Engineer: Which surface of the target does this antibody Fv cover?

Analyst: A patch of helices and connecting loops, with hydrophobic side chains bordered by serines and charged residues. The target is a putative mitochondrial import inner membrane translocase subunit TIM14 from Eumetazoa. Every structure and binding effect here comes from computation rather than experiment.

Engineer: The target sequence is: MKSFPTMDVNNKYYKGGFEPQMTKREACLILGISPSANKLKIKEAHKRIMLLNHPDKGGSPYLAAKINEAKDFIENNK

The starting Fv is: VH: EVQLQQSGPELVKPGASVKVSCKASGYTFNLDYVYWVKQNHGESLEWIAYINTLIGIAFYNQKFQGKATVTLDKSSSTAFMHLNSLTSEDSAVYYCARGFFSPEFWGQGTLVTVSA VL: QAVVTQESALTTSPGETVTLTCRSSTGAITEADDVNWVQEKPDHLFSGLIGVISSRFPGVPARFSGSLTGDKAVLTITGAQTEDEAIYFCALDDDDPIVFGGGTKLTVL

Folding the sequences together gives this model.
């Protein structure tokens, strides 16, 4: 059973919506974590969303870079 | 004021599909999550999925993987949940909710009844 | 897999302080678990009360407070009012799935 796969969403990533400078709120939204997430939850969330953005599922290098930027932001600003 | 307006009740036969809509109004675009919740016979609540309105990636409760598909239409500030292959166990009230990692604002609910 | 447990029903009176609890089968609830409290009033009227353990949403009366006590999350209503008669759910983000408690029906007589 297949419905619309998540890789159709990749085209929406290229249309923008990101802030010029990463913020904590944006980083948390990108990773799918709460602002109170601990290091383990941050690591697990990053791994999970990187898997969802995998090239085999239509993932985007641009979104991959934003996901990594979000993780780095959270780790450097905690 | 933030309001979430869900589509009306659905009465369908087993094996059919339904699509529930959830339209947000009262604010300019907000970067948050849309949550989908099932209420079984007015008692227990089960989380179905949530979708990130910034990047459009959805996260599903494993129990609903393959049953539910959630999507967004940002231009209309509307979220959708599609339920397939309905059985009587899918008869419930379905809610959407919005918030930043905490469901703050809730829709009025959509009653789905699956009956032969 | 986690089971979140709440009192099934509590009765209080106007002006009294009442405490609702929320426990997880997988262990103590901590600040990392992001407990939320949701109110269901009659006719399926749901609204968020508290997010991230203790943060009241805008417009929620100050008599509602959330905290952690021992191994559990707690919602306290200080000076309960008749309009507080409702079902209260806690929701716990323990691992991937959000898990709801069974809800506590609060009667205010």
């Amino acid at each position: 059973m297949k419905s619309f796969p998540t890789m159709d969403v990749n085209n929406k990533y290229y249309k923008g919506g990101f802030e010029p400078q990463m913020t904590k709120r944006e980083a948390c939204l990108i990773l799918g974590i709460s602002p109170s997430a601990n290091k383990l939850k941050i690591k697990e969330a990053h791994k999970r969303i990187m898997l969802l953005n995998h090239p085999d599922k239509g993932g985007s290098p641009y979104l991959a870079a934003k996901i990594n930027e979000a993780k780095d932001f959270i780790e450097n600003n905690k | 004021e933030v309001q979430l307006q869900q589509s009306g009740p659905e009465l369908v036969k087993p094996g059919a599909s339904v699509k529930v809509s959830c339209k947000a109004s009262g604010y300019t675009f907000n970067l948050d999550y849309v949550y989908w919740v099932k209420q079984n016979h007015g008692e227990s609540l089960e989380w179905i999925a949530y979708i990130n309105t910034l990047i459009g990636i959805a996260f599903y409760n494993q129990k609903f993987q393959g049953k539910a598909t959630v999507t967004l239409d940002k231009s209309s500030s509307t979220a959708f949940m599609h339920l397939n292959s309905l059985t009587s166990e899918d008869s419930a009230v379905y809610y959407c909710a919005r918030g930043f990692f905490s469901p703050e604002f809730w829709g009025q609910g959509t009653l789905v009844t699956v009956s032969a | 897999q986690a089971v979140v447990t709440q009192e099934s029903a509590l009765t209080t009176s106007p002006g009294e302080t009442v405490t609702l609890t929320c426990r997880s089968s997988t262990g103590a609830i901590t600040e990392a678990d992001d407990v939320n409290w949701v109110q269901e009033k009659p006719d399926h009227l749901f609204s968020g009360l508290i997010g991230v353990i203790s943060s009241r949403f805008p417009g929620v009366p100050a008599r509602f407070s959330g905290s952690l006590t021992g191994d559990k999350a707690v919602l306290t209503i200080t000076g309960a009012q008749t309009e507080d008669e409702a079902i209260y759910f806690c929701a716990l983000d323990d691992d991937d799935p959000i898990v709801f408690g069974g809800g506590t029906k609060l009667t205010v007589l």

Numbering is sequential along each chain. Binder residues carry VH or VL, and all others belong to the target.

The first mutant changes VH Leu54 to Tyr and VH Ile57 to Gln. The leucine rests on Phe18 and Leu29, the isoleucine on Ile49 and Leu52. What happens?

Analyst: Predicted binding is weaker, and the mutant cannot be placed reliably. Both mutations add polar groups facing hydrophobic surface, which may be the cost.

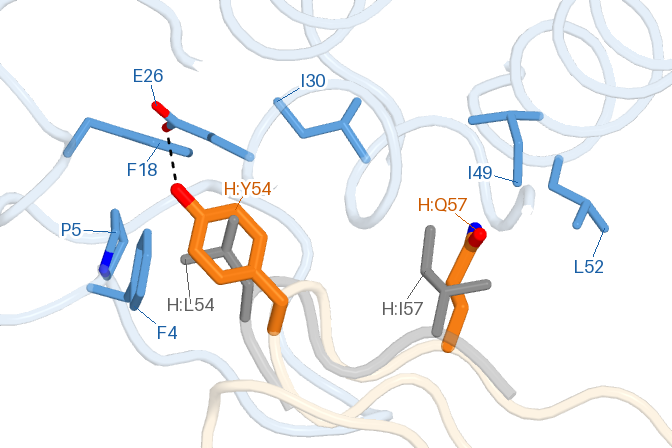
VH Leu54 to Tyr and VH Ile57 to Gln near Phe18, Ile49 and Leu52, with old side chains gray, new ones orange and target residues blue. These views use one predicted model apiece and draw its polar contacts as dashes; some don't hold up in repeat predictions, and the text doesn't count them.

Engineer: What about VH Asp32 to Tyr, VH Phe101 to Thr and VL Glu31 to Ala? The aspartate grazes Arg25 and Leu29, the phenylalanine lies against Ile33 and Ser34, and the glutamate brushes Ser36.

Analyst: The combination is computed to be unfavorable. No dependable binding geometry emerges, so contacts cannot explain why.

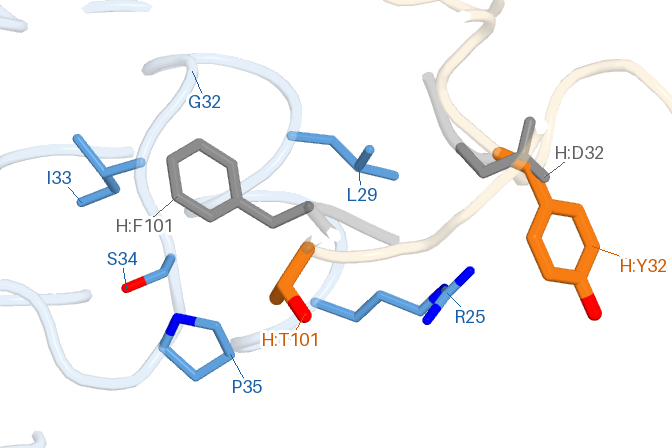
VH Phe101 to Thr and VH Asp32 to Tyr, overlaid on the earlier pose near Arg25, Leu29 and Ile33.

Engineer: And VL Ile53 to Glu? That isoleucine has no consistent target contact.

Analyst: Predicted binding is about the same, so the starting design remains the current lead. The binder shifts, the glutamate meets Ser36, and VH Lys74 hydrogen-bonds to Tyr14. These contacts may only repay the cost of displacing water.

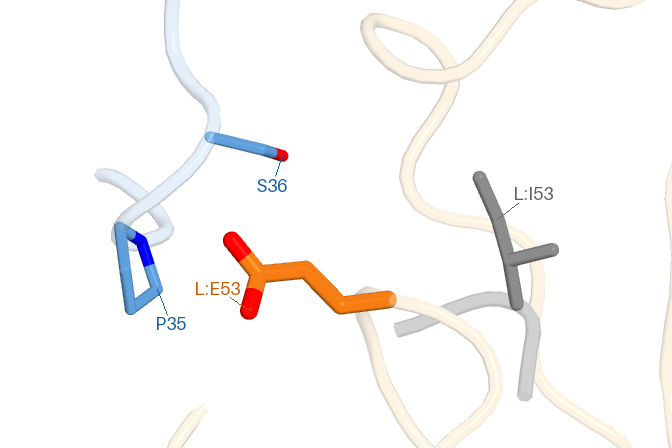
VL Ile53 to Glu near Pro35 and Ser36, with the old binder overlaid on the new pose.

Engineer: Take VH Asn52 to His with VH Phe101 to Tyr. The asparagine touches Leu29 and hydrogen-bonds to its backbone, while the phenylalanine covers Ile33 and Ser34.

Analyst: This pair is expected to reduce affinity. Its placement is uncertain, so a disrupted backbone bond is only one possible cause.

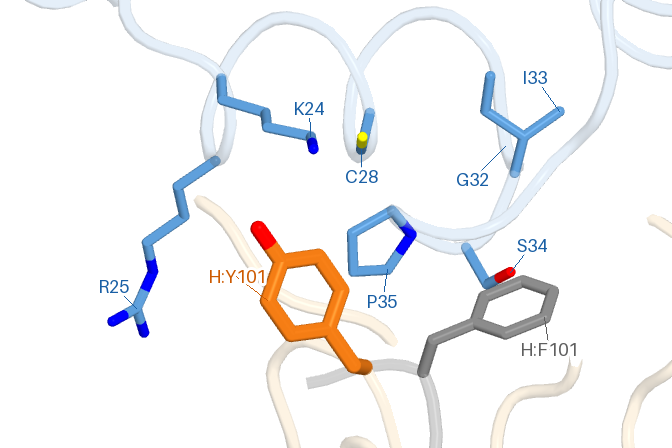
VH Phe101 to Tyr near Cys28, Ile33 and Ser34.

Engineer: How does VH Phe100 to Tyr fare? The ring sits against Arg25 and Leu29.

Analyst: Expected affinity hardly changes, and the mutation is not kept. In a shifted pose, tyrosine retains both contacts and hydrogen-bonds to the Arg25 backbone, without evident benefit in this setting.

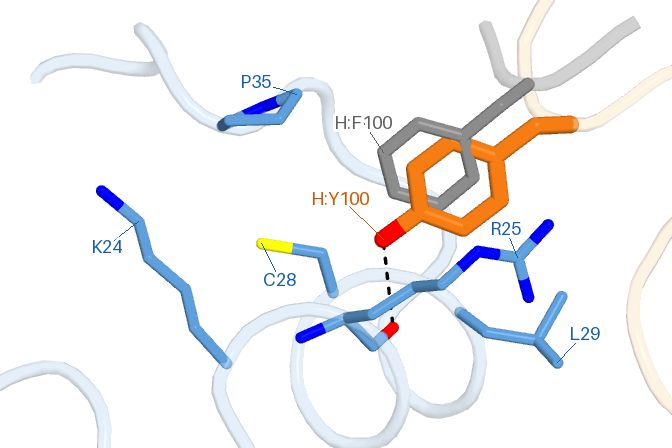
VH Phe100 to Tyr beside Arg25 and Leu29.

Engineer: Consider VH Leu31 to Tyr with VH Tyr33 to Phe. The leucine's backbone hydrogen-bonds to Arg25. The original tyrosine bonds to the Cys28 backbone and touches Leu29 and Gly32.

Analyst: The modelled interface improves, making this the current lead. As the binder resettles, VH Tyr31 lies against Glu26 and Leu29 and hydrogen-bonds to Glu26, while VH Phe33 still covers Leu29 and Gly32. The added contacts plausibly outweigh the lost backbone bonds, though neither mutation is isolated.

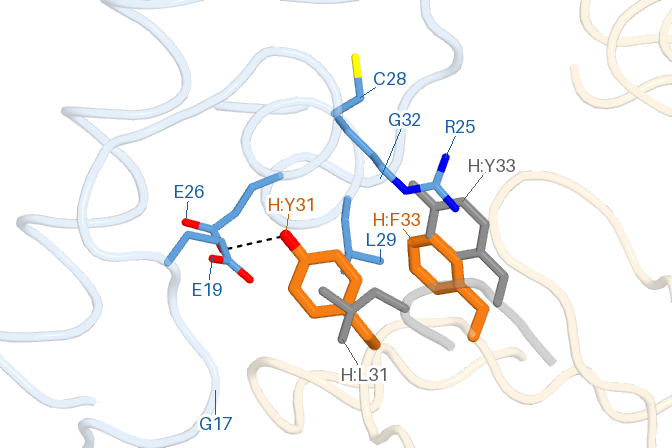
VH Leu31 to Tyr and VH Tyr33 to Phe around Glu26, Leu29 and Gly32.

Engineer: From there, what about VH Phe101 to Leu with VL Ile53 to Glu? The phenylalanine now touches Cys28, Ile33, Ser34 and Pro35, and the isoleucine has no regular partner.

Analyst: Predicted binding is much stronger, and both mutations carry forward. In an altered pose, the leucine meets Cys28, Gly32 and Ile33. The glutamate touches Pro35 and hydrogen-bonds to the side chain and backbone of Ser36, and VL Asp34 gains a salt bridge with Lys41. Since the glutamate alone changes little in the starting design, the smaller leucine may let this target loop fit more closely.

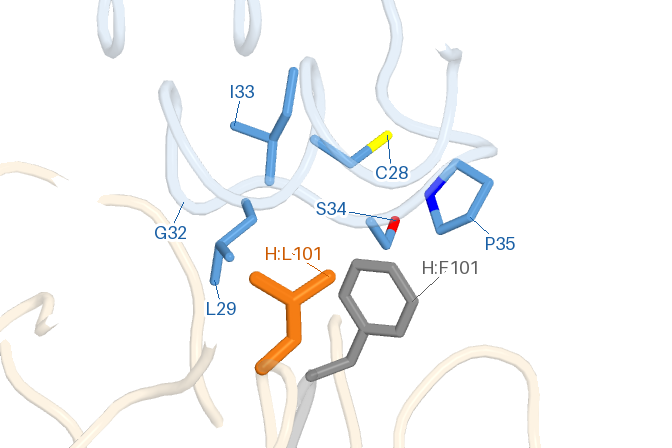
VH Phe101 to Leu near Cys28, Gly32 and Ile33.

Engineer: And VH Asn30 to Asp with VH Phe59 to Tyr? The asparagine makes no lasting contact, while the phenylalanine rests on Arg48, Ile49 and Leu52.

Analyst: The modelled interface deteriorates sharply. The pose moves, but tyrosine keeps the same neighbors and aspartate finds none, so the contacts leave the loss unexplained.

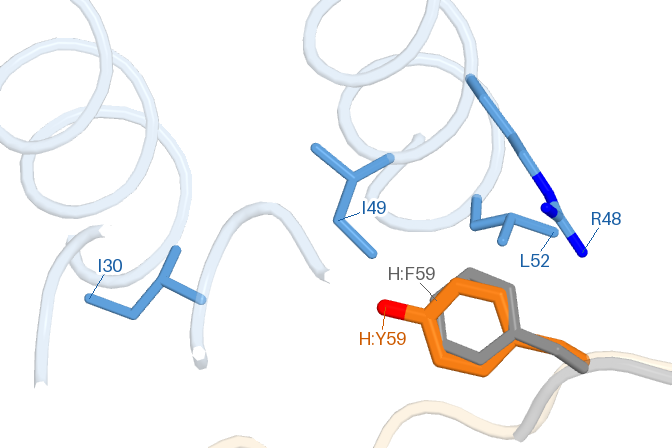
VH Phe59 to Tyr beside Arg48, Ile49 and Leu52.

Engineer: What follows from VH Tyr31 to Leu with VH Leu101 to Phe? The tyrosine touches Arg25 and Leu29 and bonds to Glu26. The leucine meets Cys28, Gly32 and Ile33.

Analyst: These reversions are expected to reduce affinity greatly. VH Leu31 offers only a backbone bond to Arg25. VH Phe101 covers Gly32, Ile33 and Ser34, while VL Glu53 loses Pro35 and the Ser36 backbone. Lost tyrosine contacts and a bulkier ring against the loop could both contribute.

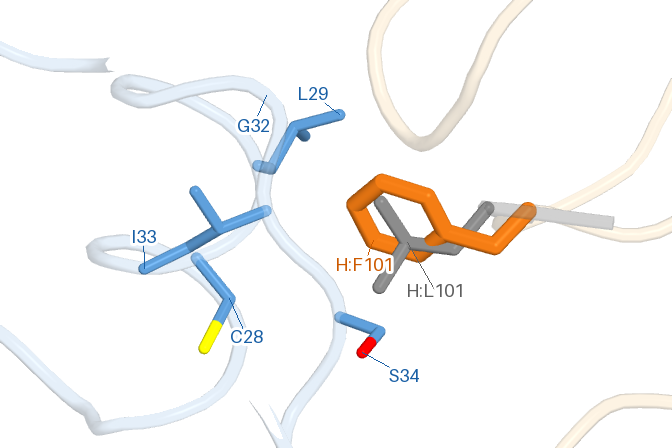
VH Leu101 to Phe near Gly32, Ile33 and Ser34.

Engineer: Another mutant combines VH Ile55 to Ala, VH Leu101 to Phe and VL Glu53 to Asp. The isoleucine contacts Phe18, Ile30 and Leu63, the leucine Cys28, Gly32 and Ile33, and the glutamate Pro35 and Ser36.

Analyst: Predicted binding is far weaker. Alanine and aspartate both lose hold of the target, probably because they are too short. Phenylalanine meets Cys28, Ser34 and Pro35, and the bridge from VL Asp34 to Lys41 disappears. Each mutation's share is unknown.

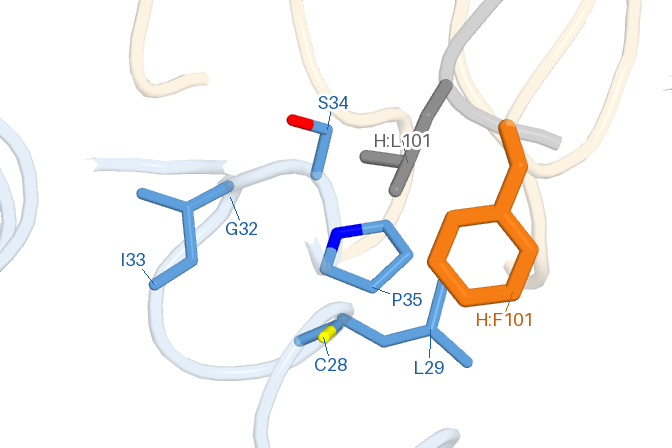
VH Leu101 to Phe near Cys28, Ser34 and Pro35.

Engineer: How does VH Phe100 to Tyr fare in the current lead? The ring still contacts Arg25 and Leu29.

Analyst: Here it is computed to be favorable, and it is kept. Tyrosine again adds a bond to the Arg25 backbone, although the accompanying shift costs some VL contacts, including that Lys41 bridge. The same bond brings no gain in the starting design, so its value seems to depend on the surrounding residues.

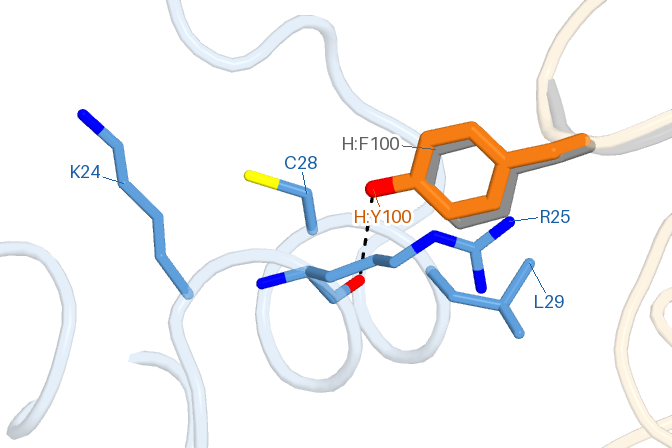
VH Phe100 to Tyr beside Arg25, Cys28 and Leu29.

Engineer: What about VH Gly56 to Ile, VH Phe59 to Ile and VL Asp34 to Ile? The glycine has no stable contact, the phenylalanine covers Arg48, Ile49 and Leu52, and the aspartate touches Ser34.

Analyst: Together they are expected to enhance affinity, and all join the current lead. VH Ile56 grazes Met1, VH Ile59 retains Arg48 and Leu52, and VL Ile34 lies against Ile33 and Ser34. VL Asp94 also gains a salt bridge with Lys41. Better hydrophobic cover of the loop may help, but no single mutation can take the credit.

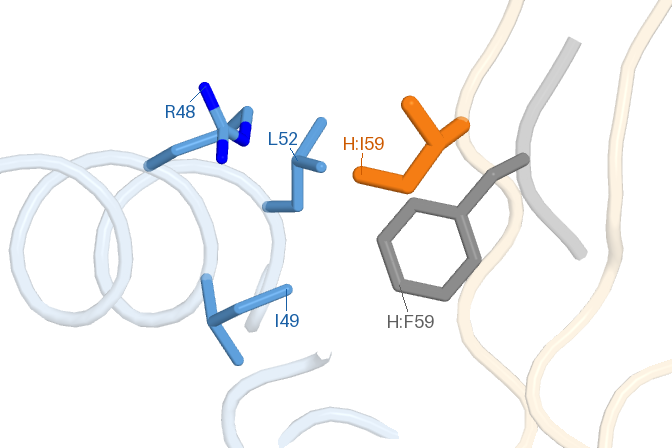
VH Phe59 to Ile beside Arg48, Ile49 and Leu52.

Engineer: Take VH Ala58 to Trp with VH Ile59 to Glu. The alanine just reaches Leu52, and the isoleucine rests on Arg48 and Leu52.

Analyst: That is computed to be strongly unfavorable. Glutamate forms a salt bridge with Arg48, but tryptophan only skims Leu52, and the binder shifts so that VH Tyr31 loses Arg25 and Glu26. That disruption may outweigh the new charge pair.

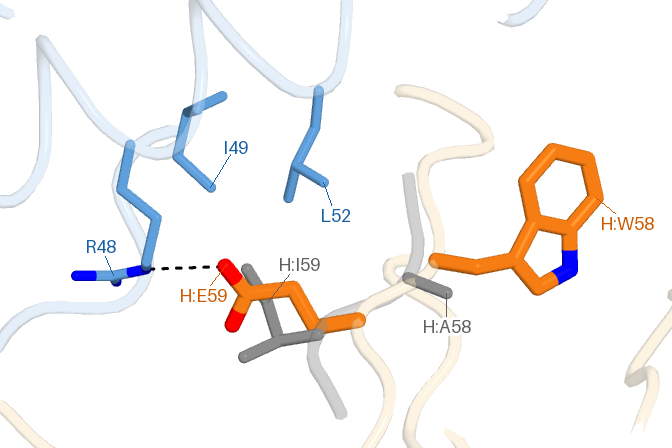
VH Ile59 to Glu and VH Ala58 to Trp near Arg48 and Leu52.

Engineer: And VH Tyr31 to Val with VL Asp94 to Tyr? The tyrosine touches Arg25 and Leu29 and bonds to Glu26, while the aspartate pairs with Lys41.

Analyst: Predicted binding is essentially unchanged, so the current lead stays. Valine touches only Leu29, and the new tyrosine brushes Lys41. The contacts do not explain why these losses cost so little.

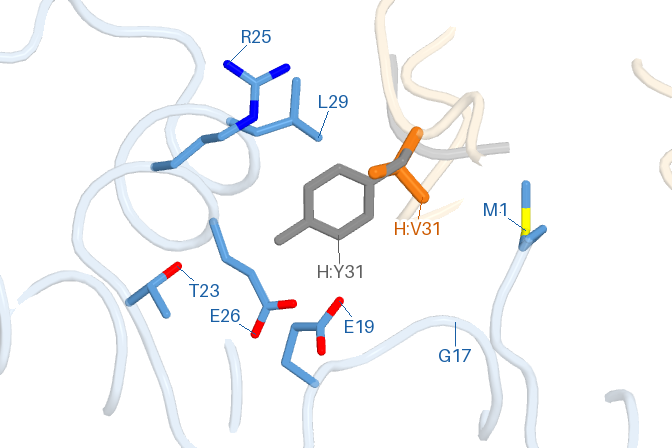
VH Tyr31 to Val near Arg25, Glu26 and Leu29.

Engineer: Consider VH Leu54 to Ile with VL Ile34 to Tyr. The leucine nestles among Gly17, Phe18, Glu26, Leu29 and Ile30, and the isoleucine meets Ile33 and Ser34.

Analyst: The modelled interface deteriorates markedly. VL Tyr34 adds contact with Lys41 and a bond to the Ser34 backbone, but VH Ile54 loses Gly17 and VH Tyr31 loses Glu26. Either the changed branching or the larger ring could push the binder into a poorer fit.

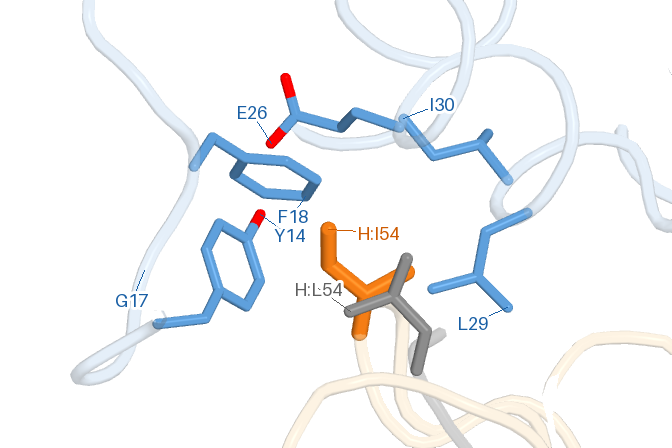
VH Leu54 to Ile among Gly17, Phe18, Glu26, Leu29 and Ile30.

Engineer: What about VH Ile59 to Phe with VL Glu53 to Ala? The isoleucine contacts Arg48 and Leu52. The glutamate touches Pro35 and bonds to Ser36.

Analyst: Expected affinity is about level, and neither is kept. Phenylalanine regains Ile49, alanine loses touch with the target, and the VL Glu31 backbone bonds to Ser34. The mutations may offset each other, or both may matter little.

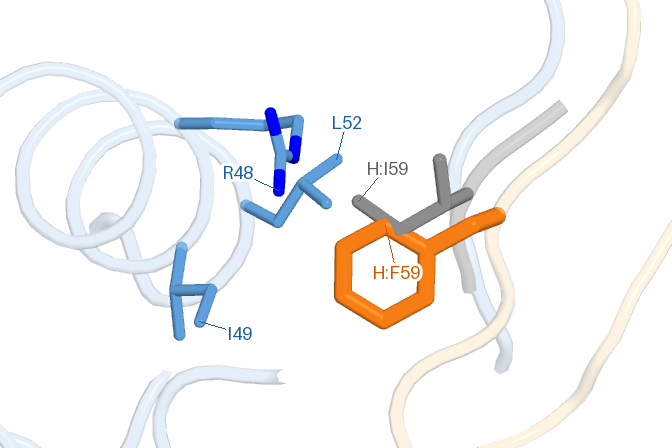
VH Ile59 to Phe beside Arg48, Ile49 and Leu52.

Engineer: Which design comes out best overall?

Analyst: The one carrying VH Tyr31, VH Phe33, VH Ile56, VH Ile59, VH Tyr100, VH Leu101, VL Ile34 and VL Glu53. Its interface is modelled with confidence, and predicted binding is far stronger than at the start. Its sequence is: VH: EVQLQQSGPELVKPGASVKVSCKASGYTFNYDFVYWVKQNHGESLEWIAYINTLIIIAIYNQKFQGKATVTLDKSSSTAFMHLNSLTSEDSAVYYCARGYLSPEFWGQGTLVTVSA VL: QAVVTQESALTTSPGETVTLTCRSSTGAITEADIVNWVQEKPDHLFSGLIGVESSRFPGVPARFSGSLTGDKAVLTITGAQTEDEAIYFCALDDDDPIVFGGGTKLTVL

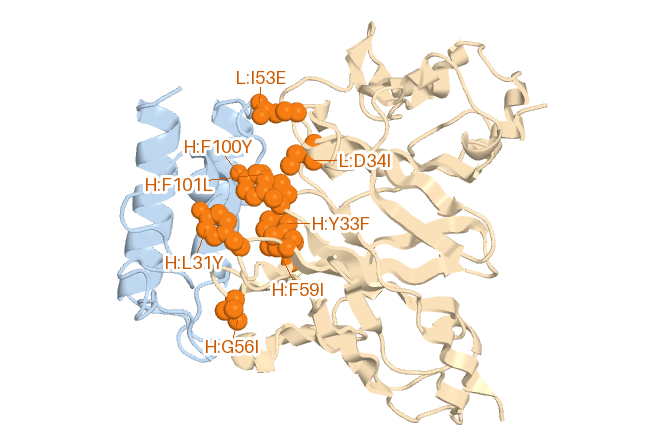
The whole final complex, with the target pale blue, the binder pale orange and side chains that differ from the start as orange spheres.

Engineer: So what does this target want from a binder?

Analyst: The predictions favor a closely fitted hydrophobic center with polar edges. VH Tyr31, VH Phe33 and VH Tyr100 surround Leu29, while VH Asn52 and VH Tyr100 hydrogen-bond to the target backbone. Aliphatic side chains cover the neighboring surface: VH Leu54 and VH Ile55 at Phe18 and Ile30, VH Ile57 and VH Ile59 at Leu52, VH Leu101 at Cys28 and Gly32, and VL Ile34 at Ile33. At the edge, VL Asp33, VL Asp94 and VL Asp95 supply negative charge for Lys41, and VL Glu53 reaches Ser36.

There appears to be latitude, since VH Val31 with VL Tyr94, or VH Phe59 with VL Ala53, leaves predicted binding similar. Although the evidence comes from combined mutations, the predictions argue against an aromatic ring at VH position 101, polar replacements facing Leu52, and reshaping or shortening the side chains over Phe18. They favor a new hydrogen bond or salt bridge only when the rest of the interface still fits.